# Designing a minibinder for a HEPN domain-containing protein

How can a binder cover greasy side chains when charged ones lie right beside them? Nonpolar groups favor burial, whereas carboxylates need water or a polar partner. This site, on a HEPN domain-containing protein from Archangiaceae, mixes both along a largely helical surface.

Target sequence: MTARVGTREPMSEVGASNEGGGRGRAMERKAWENLAAARVFLDVEEPCPNAAASRAYYAAYHACWHAMNEAGIPTPEVRSGVYYFLHDPLPQDALEAGVLDRQASEVLDWLVDLRVAADYVVDDLTVELVKEALEMATSFVRRLLGEEPTW

Starting binder, a 72-residue design with two helices: SDEFKDAIPYREAVQRTFRKLVERLDELEEAEDRGASDEEIERAAEAAAEQGKKFLKAIEEYFSVLRKAIKQ

Predicted complex (target, then binder):
Amino acid sequence: MTARVGTREPMSEVGASNEGGGRGRAMERKAWENLAAARVFLDVEEPCPNAAASRAYYAAYHACWHAMNEAGIPTPEVRSGVYYFLHDPLPQDALEAGVLDRQASEVLDWLVDLRVAADYVVDDLTVELVKEALEMATSFVRRLLGEEPTW
Amino acid sequence: SDEFKDAIPYREAVQRTFRKLVERLDELEEAEDRGASDEEIERAAEAAAEQGKKFLKAIEEYFSVLRKAIKQ
């Protein structure tokens, strides 16, 4: 959330604003784009399971951001790099807000864990494990956003 | 429900094994930064790799519990 939203630009960015519908639609599109990317990373001749795990996580993350935004709930600040511990506030915040049920919040926590492994473990994730992650992320996104649009 | 309550110690194990992985990675980075011997760097790298396997195992065990709970 930035102060830009509070700055009054009366209609100066009509059609370009990300407030509400615009930002929500962008996040929804990103969720589906990340799922498609994860599938590609697993379907190529030499699969890229670490990249696919990241894409699966980001798909679920963007879907959750979209759902929080649709509910008018401020999304938490995301920290990366120095503060990337396995304590991402989004799954718990979304659970407390009623945006996610307990099952969905646990799935998102697990996807975070797997994405962190993709970044920090020397050995590649197995294709088999990441296929599970993609399955979970697809179900997660579908529960929040409905059916995948035709591109 | 009770099945997700059962997942708590598994998620804690994921967090614990990750903290240990960070420690091993920090030790490796420190050894590299100070120009330690090839042997010391290799030992630190092997320790990080072993801890990475423990972290992944914890993630897989957490997933196994989640999968059962989701299946009902």

All structures are computed, as is every verdict on whether a mutation strengthens, weakens or maintains binding; nothing is measured. Each step mutates the best design so far and is compared with it.

## Step 1: R11V, I59W and I70N

What follows from changing Arg11 in binder helix 1 together with Ile59 and Ile70 in helix 2?

Prediction: The variant is a far poorer predicted binder. Originally, Arg11 forms a salt bridge with target Asp109, Ile59 lies against target Trp110 and Asp113, and Ile70 meets target Gln103 and Met136. The mutant cannot be placed reliably, so its contacts are unknown.

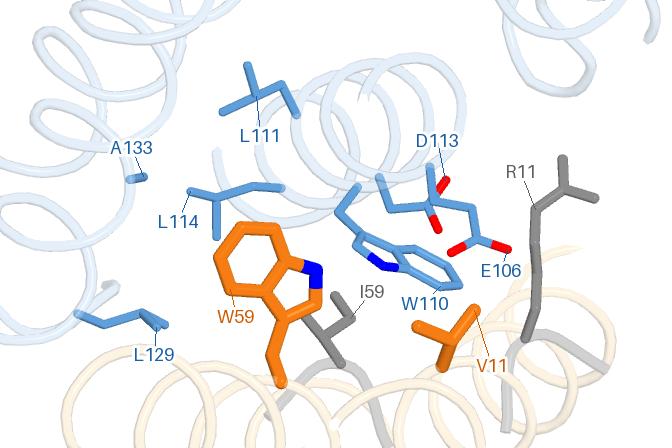
I59W and R11V near target Glu106, Trp110, Asp113 and Leu114, with old side chains gray, new ones orange and target residues blue. These views use one predicted model apiece and draw its polar contacts as dashes; the description keeps to bonds found in a majority of the models.

## Step 2: R11N, Q15L and L66N

How does the binder fare with two new asparagines and a leucine?

Prediction: It underperforms badly in silico, with no dependable bound model. Asn11 lacks the charge that pairs with target Asp109, and Asn66 replaces a leucine contacting target Glu106 and Trp110. Gln15 originally only grazes target Leu86. No single mutation can be blamed.

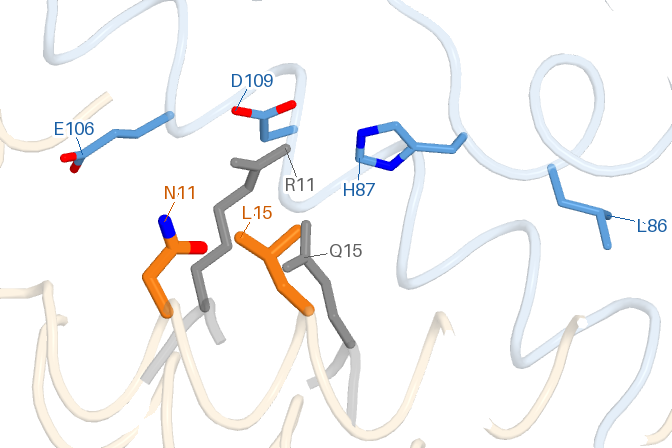
R11N and Q15L with target Leu86, His87, Glu106 and Asp109.

## Step 3: Y62W

What does a larger ring do midway along binder helix 2?

Prediction: It is expected to reduce affinity sharply. Tyr62 touches target Trp110 and hydrogen-bonds to Glu106. Tryptophan contacts target Asp109, Trp110 and Asp113 but loses that bond, probably covering acidic groups without satisfying them.

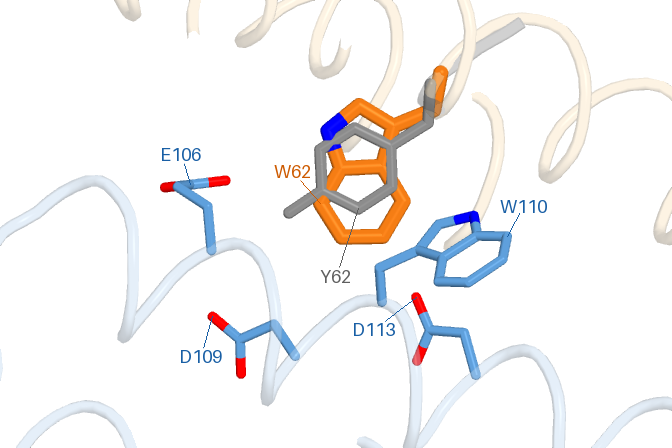
Y62W with target Glu106, Asp109, Trp110 and Asp113.

## Step 4: L25F

Does an aromatic residue at this helix 1 position matter?

Prediction: Predicted binding is essentially unchanged. Leucine and phenylalanine both rest against target Tyr120, suggesting that either nonpolar shape serves. Leu25 stays.

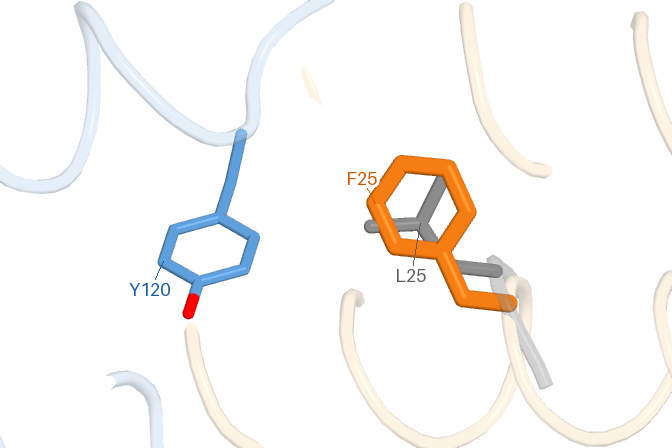
L25F beside target Tyr120.

## Step 5: I8Y, F18A and I70H

What happens when these mutations span both binder helices?

Prediction: The design is predicted to bind much more weakly. Phe18 contacts target Tyr84, Leu86 and Val116, whereas alanine reaches only Leu86. Tyr8 finds no lasting partner. His70 gains a hydrogen bond to target Gln103, but binder Tyr62 loses its bond to Glu106. These effects cannot be separated.

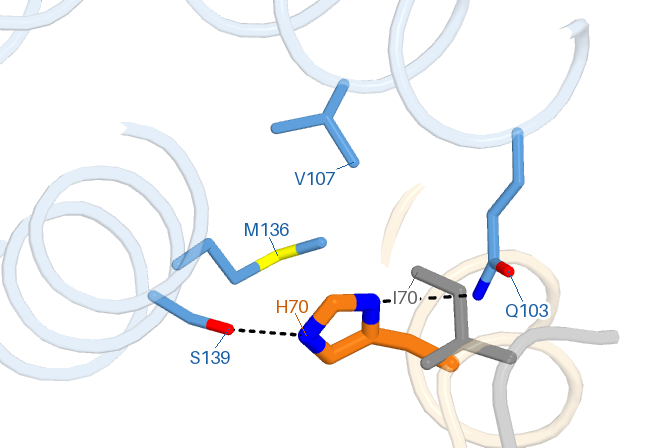
I70H with target Gln103, Val107, Met136 and Ser139.

## Step 6: F55R

How does arginine compare with this helix 2 phenylalanine?

Prediction: It is a much poorer predicted binder, with no trustworthy placement. Phe55 sits against target Leu86, Val116, Ala117 and Val121, a nonpolar patch that probably accommodates charge poorly.

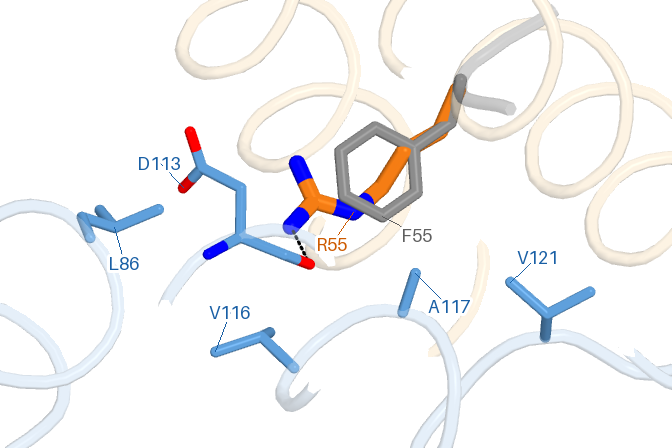
F55R with target Leu86, Asp113, Val116, Ala117 and Val121.

## Step 7: K5G, L25E and Y62L

What is the combined effect of glycine, glutamate and leucine here?

Prediction: The combination underperforms in silico. Gly5 loses a faint contact with target Arg102, and Glu25 hardly reaches target Tyr120. Leu62 keeps target Trp110 but cannot hydrogen-bond to Glu106, which now pairs with binder Arg11. Any of these changes may contribute.

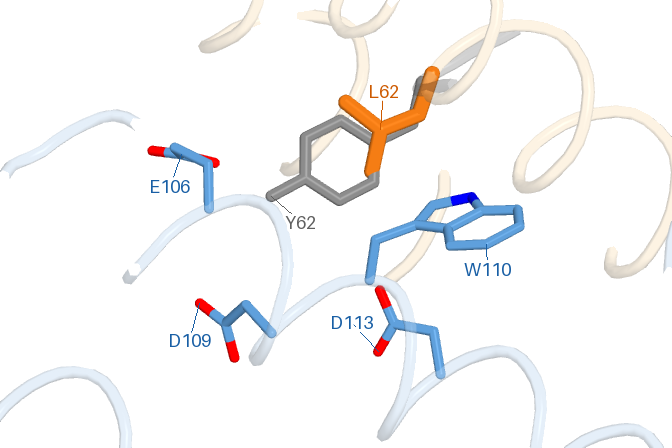
Y62L with target Glu106, Asp109, Trp110 and Asp113.

## Step 8: F63L

What comes of trading this helix 2 ring for a smaller, branched side chain?

Prediction: The variant is predicted to bind more tightly and becomes the best design so far. Like phenylalanine, Leu63 contacts target Trp110, Glu132 and Met136. Binder Arg11 gains contact with target Asp113, while binder Ile70 loses Met136. Leucine may fit more comfortably, though the contacts do not explain the gain.

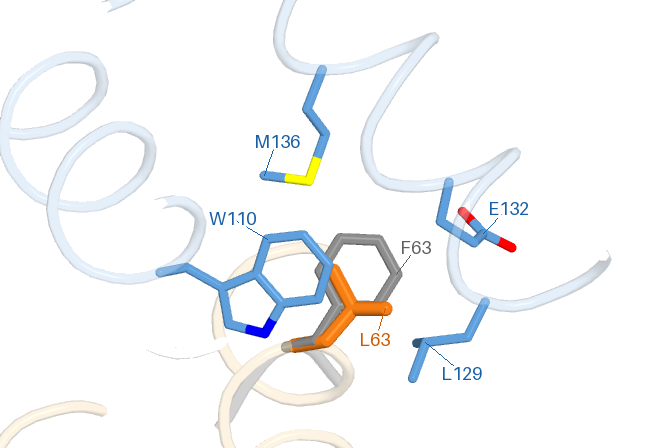
F63L with target Trp110, Leu129, Glu132 and Met136.

## Step 9: F18Y, Y62G and L63I

How does the Leu63 design respond to these mutations?

Prediction: They are expected to reduce affinity greatly. Tyr18 loses the contacts Phe18 now makes with target Val82 and Phe85, Gly62 gives up the Glu106 hydrogen bond, and Ile63 misses Met136. Salt bridges from binder Asp2 to target Arg102 and binder Arg11 to target Asp109 also vanish. Individual contributions remain unresolved.

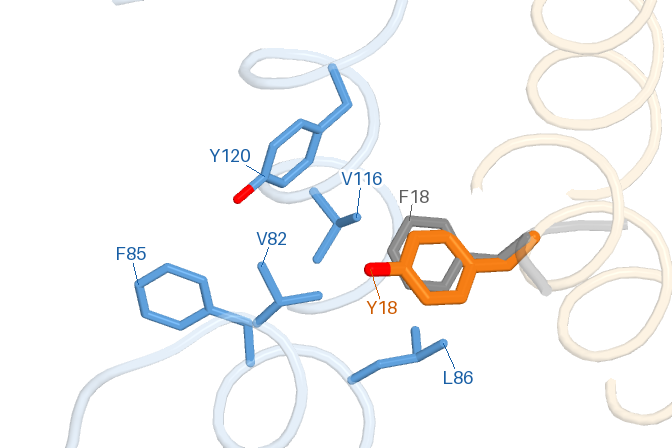
F18Y with target Val82, Phe85, Leu86, Val116 and Tyr120.

## Step 10: F55Y

What does adding a hydroxyl to this binder ring do?

Prediction: The mutant is predicted to bind more weakly. Tyr55 hydrogen-bonds to the side chain and backbone of target Asp113 but loses Val121, and binder Arg11 loses its salt bridge to Asp113. The new bonds may not repay the cost of removing water from the hydroxyl.

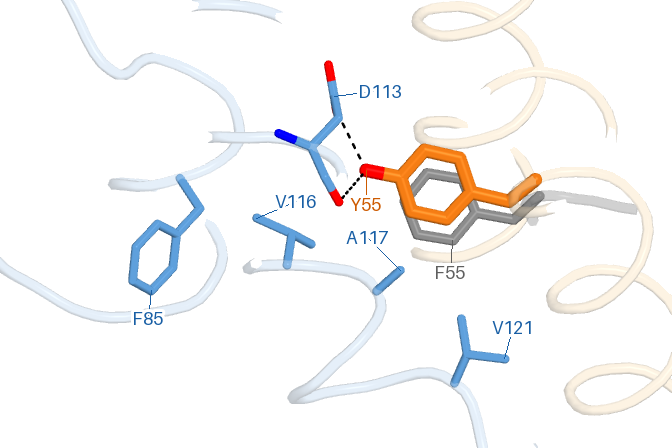
F55Y with target Phe85, Asp113, Val116, Ala117 and Val121.

## Step 11: R67F

How does phenylalanine fare late in binder helix 2?

Prediction: It underperforms by a wide margin in silico. Arg67 forms salt bridges with target Glu132 and Glu135, while phenylalanine merely brushes Glu132. Lost charge pairing is the likely cause, although contacts elsewhere also disappear.

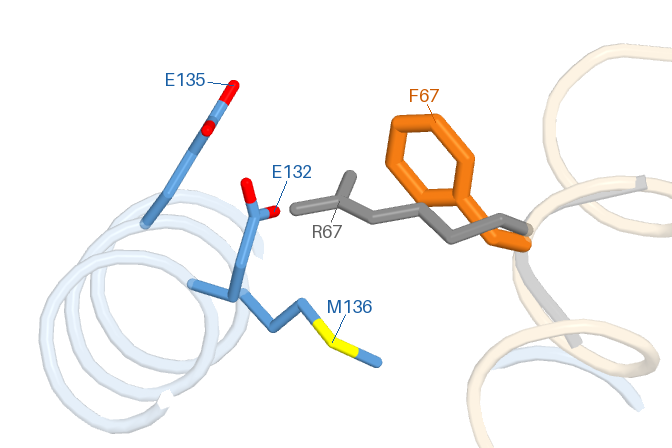
R67F with target Glu132, Glu135 and Met136.

## Step 12: L66E

What if this helix 2 leucine becomes acidic?

Prediction: Expected affinity falls steeply, and the bound arrangement becomes uncertain. Leu66 lies against target Glu106 and Trp110, so glutamate would plausibly face a like charge while sacrificing nonpolar contact.

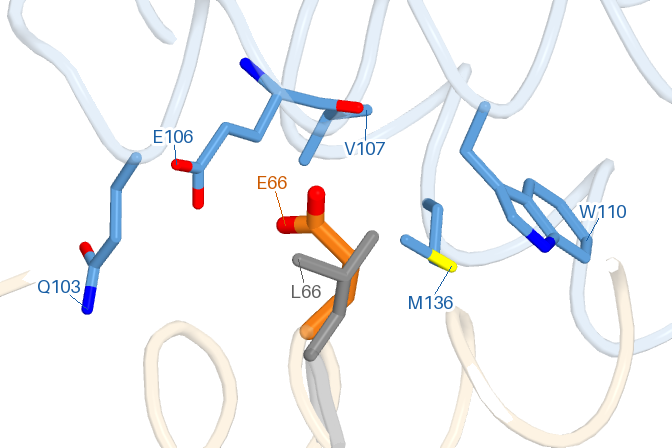
L66E with target Gln103, Glu106, Val107, Trp110 and Met136.

## Step 13: L66V

And what if the same position takes valine?

Prediction: The result is a poorer predicted binder. Val66 touches target Val107 instead of Glu106 and Trp110. Together with the glutamate result, this suggests that both reach and nonpolar character matter.

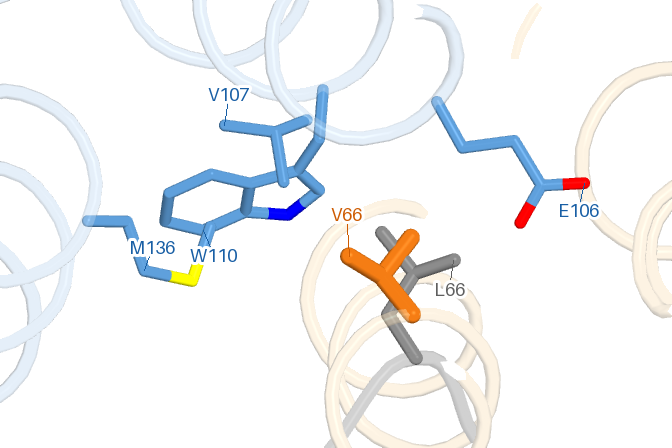
L66V with target Glu106, Val107, Trp110 and Met136.

## Step 14: Y62I

How does isoleucine compare with the binder's Tyr62?

Prediction: It is expected to reduce affinity. Ile62 scarcely meets target Trp110 and offers Glu106 no hydrogen bond, while binder Arg11 loses its bridge to target Asp109. A purely nonpolar group seems mismatched to these acidic surroundings.

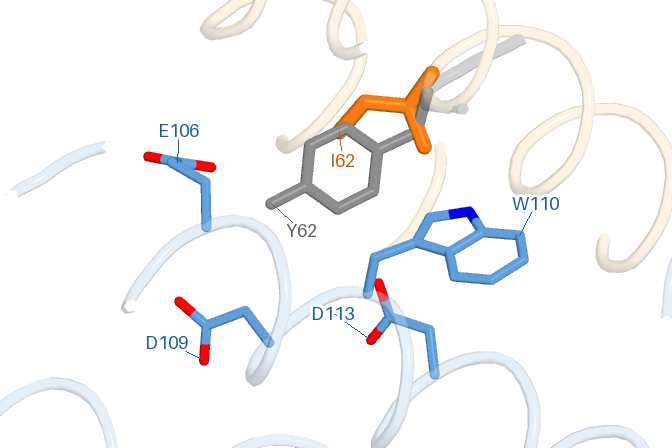
Y62I with target Glu106, Asp109, Trp110 and Asp113.

## Step 15: E60T

What does shortening this helix 2 side chain do?

Prediction: Modelled binding weakens. Glu60 leans on target Leu129, presumably through its methylene groups, whereas threonine makes only glancing contact. The bridge from binder Asp2 to target Arg102 also disappears.

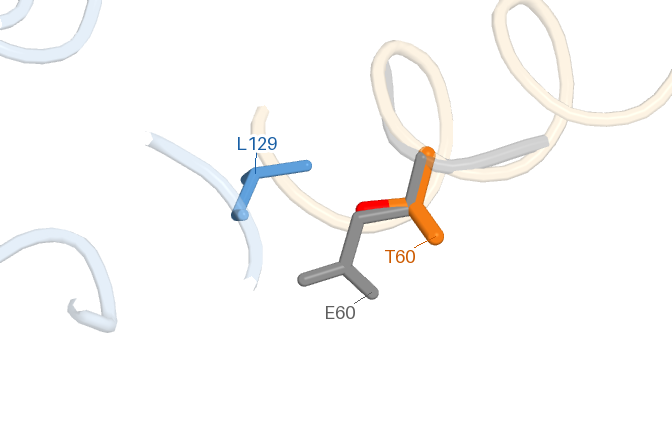
E60T beside target Leu129.

## Step 16: F18L, K53R and Y62R

What results from a leucine in binder helix 1 and two arginines in helix 2?

Prediction: The variant outperforms in silico and becomes the best design so far. Arg62 keeps contact with target Trp110 and replaces tyrosine's hydrogen bond with salt bridges to Glu106, Asp109 and Asp113. Arg53 pairs with target Asp123, which lysine only grazes. Leu18 retains just target Leu86, and binder Arg11 lets go of Asp113. Better charge matching is plausible, but this step isolates no mutation.

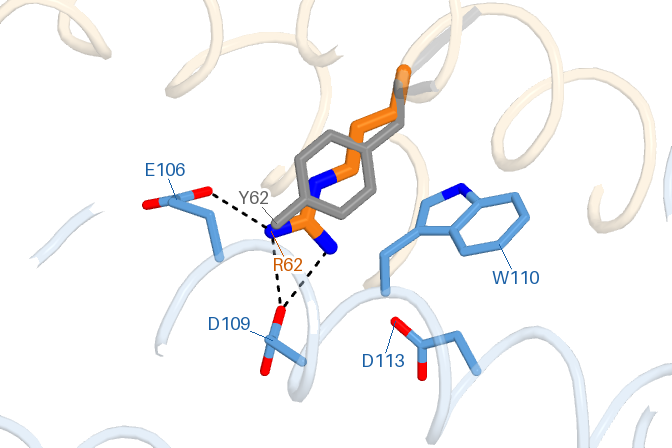
Y62R with target Glu106, Asp109, Trp110 and Asp113.

## Step 17: R62Y

What happens if tyrosine returns while the binder keeps Leu18 and Arg53?

Prediction: The reversion is predicted to bind more weakly. Tyr62 hydrogen-bonds to target Glu106 and touches Trp110, but arginine's salt bridges are gone, even though binder Arg11 regains Asp113. This supports a contribution from Arg62 itself, probably through charge pairing.

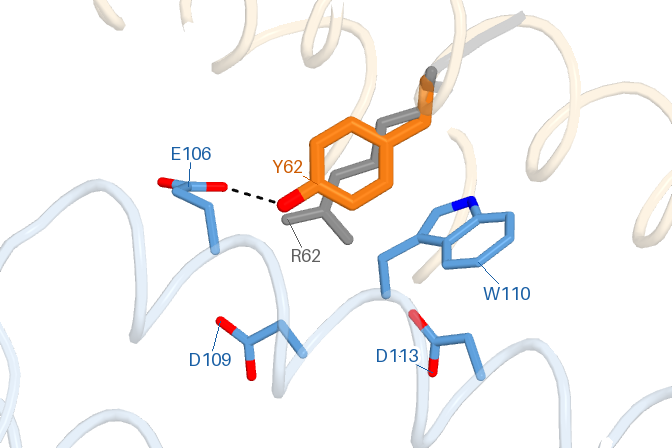
R62Y with target Glu106, Asp109, Trp110 and Asp113.

## What this target wants from a binder

The best design overall comes from step 16 and carries F18L, K53R, Y62R and F63L. It is a far better predicted binder than the start, with a confidently modelled interface.

Final binder: SDEFKDAIPYREAVQRTLRKLVERLDELEEAEDRGASDEEIERAAEAAAEQGRKFLKAIEERLSVLRKAIKQ

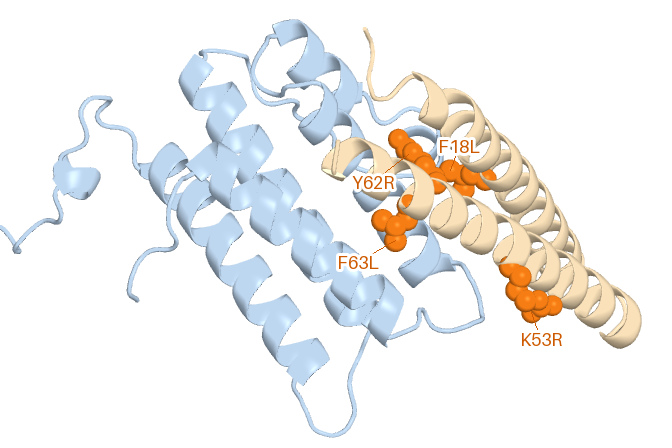
The final complex, with the target pale blue, the binder pale orange and side chains that differ from the start as orange spheres.

The predictions favor positive charge opposite the target's acids. Binder Arg62 serves target Glu106, Asp109 and Asp113, and binder Arg67 serves Glu132 and Glu135. Binder Arg11 and Arg53 pair with target Asp109 and Asp123, though neither is tested alone.

They also favor well-fitted nonpolar side chains: binder Leu63 and Leu66 join Ile59 around target Trp110, and binder Phe55 covers target Val116 and Ala117. Binder position 25 accepts leucine or phenylalanine against target Tyr120, while position 60 prefers glutamate to the shorter threonine beside target Leu129.

In the binder, the predictions argue against charge or a hydroxyl at 55, an acidic or shorter residue at 66, tryptophan or isoleucine at 62, and phenylalanine in place of Arg67.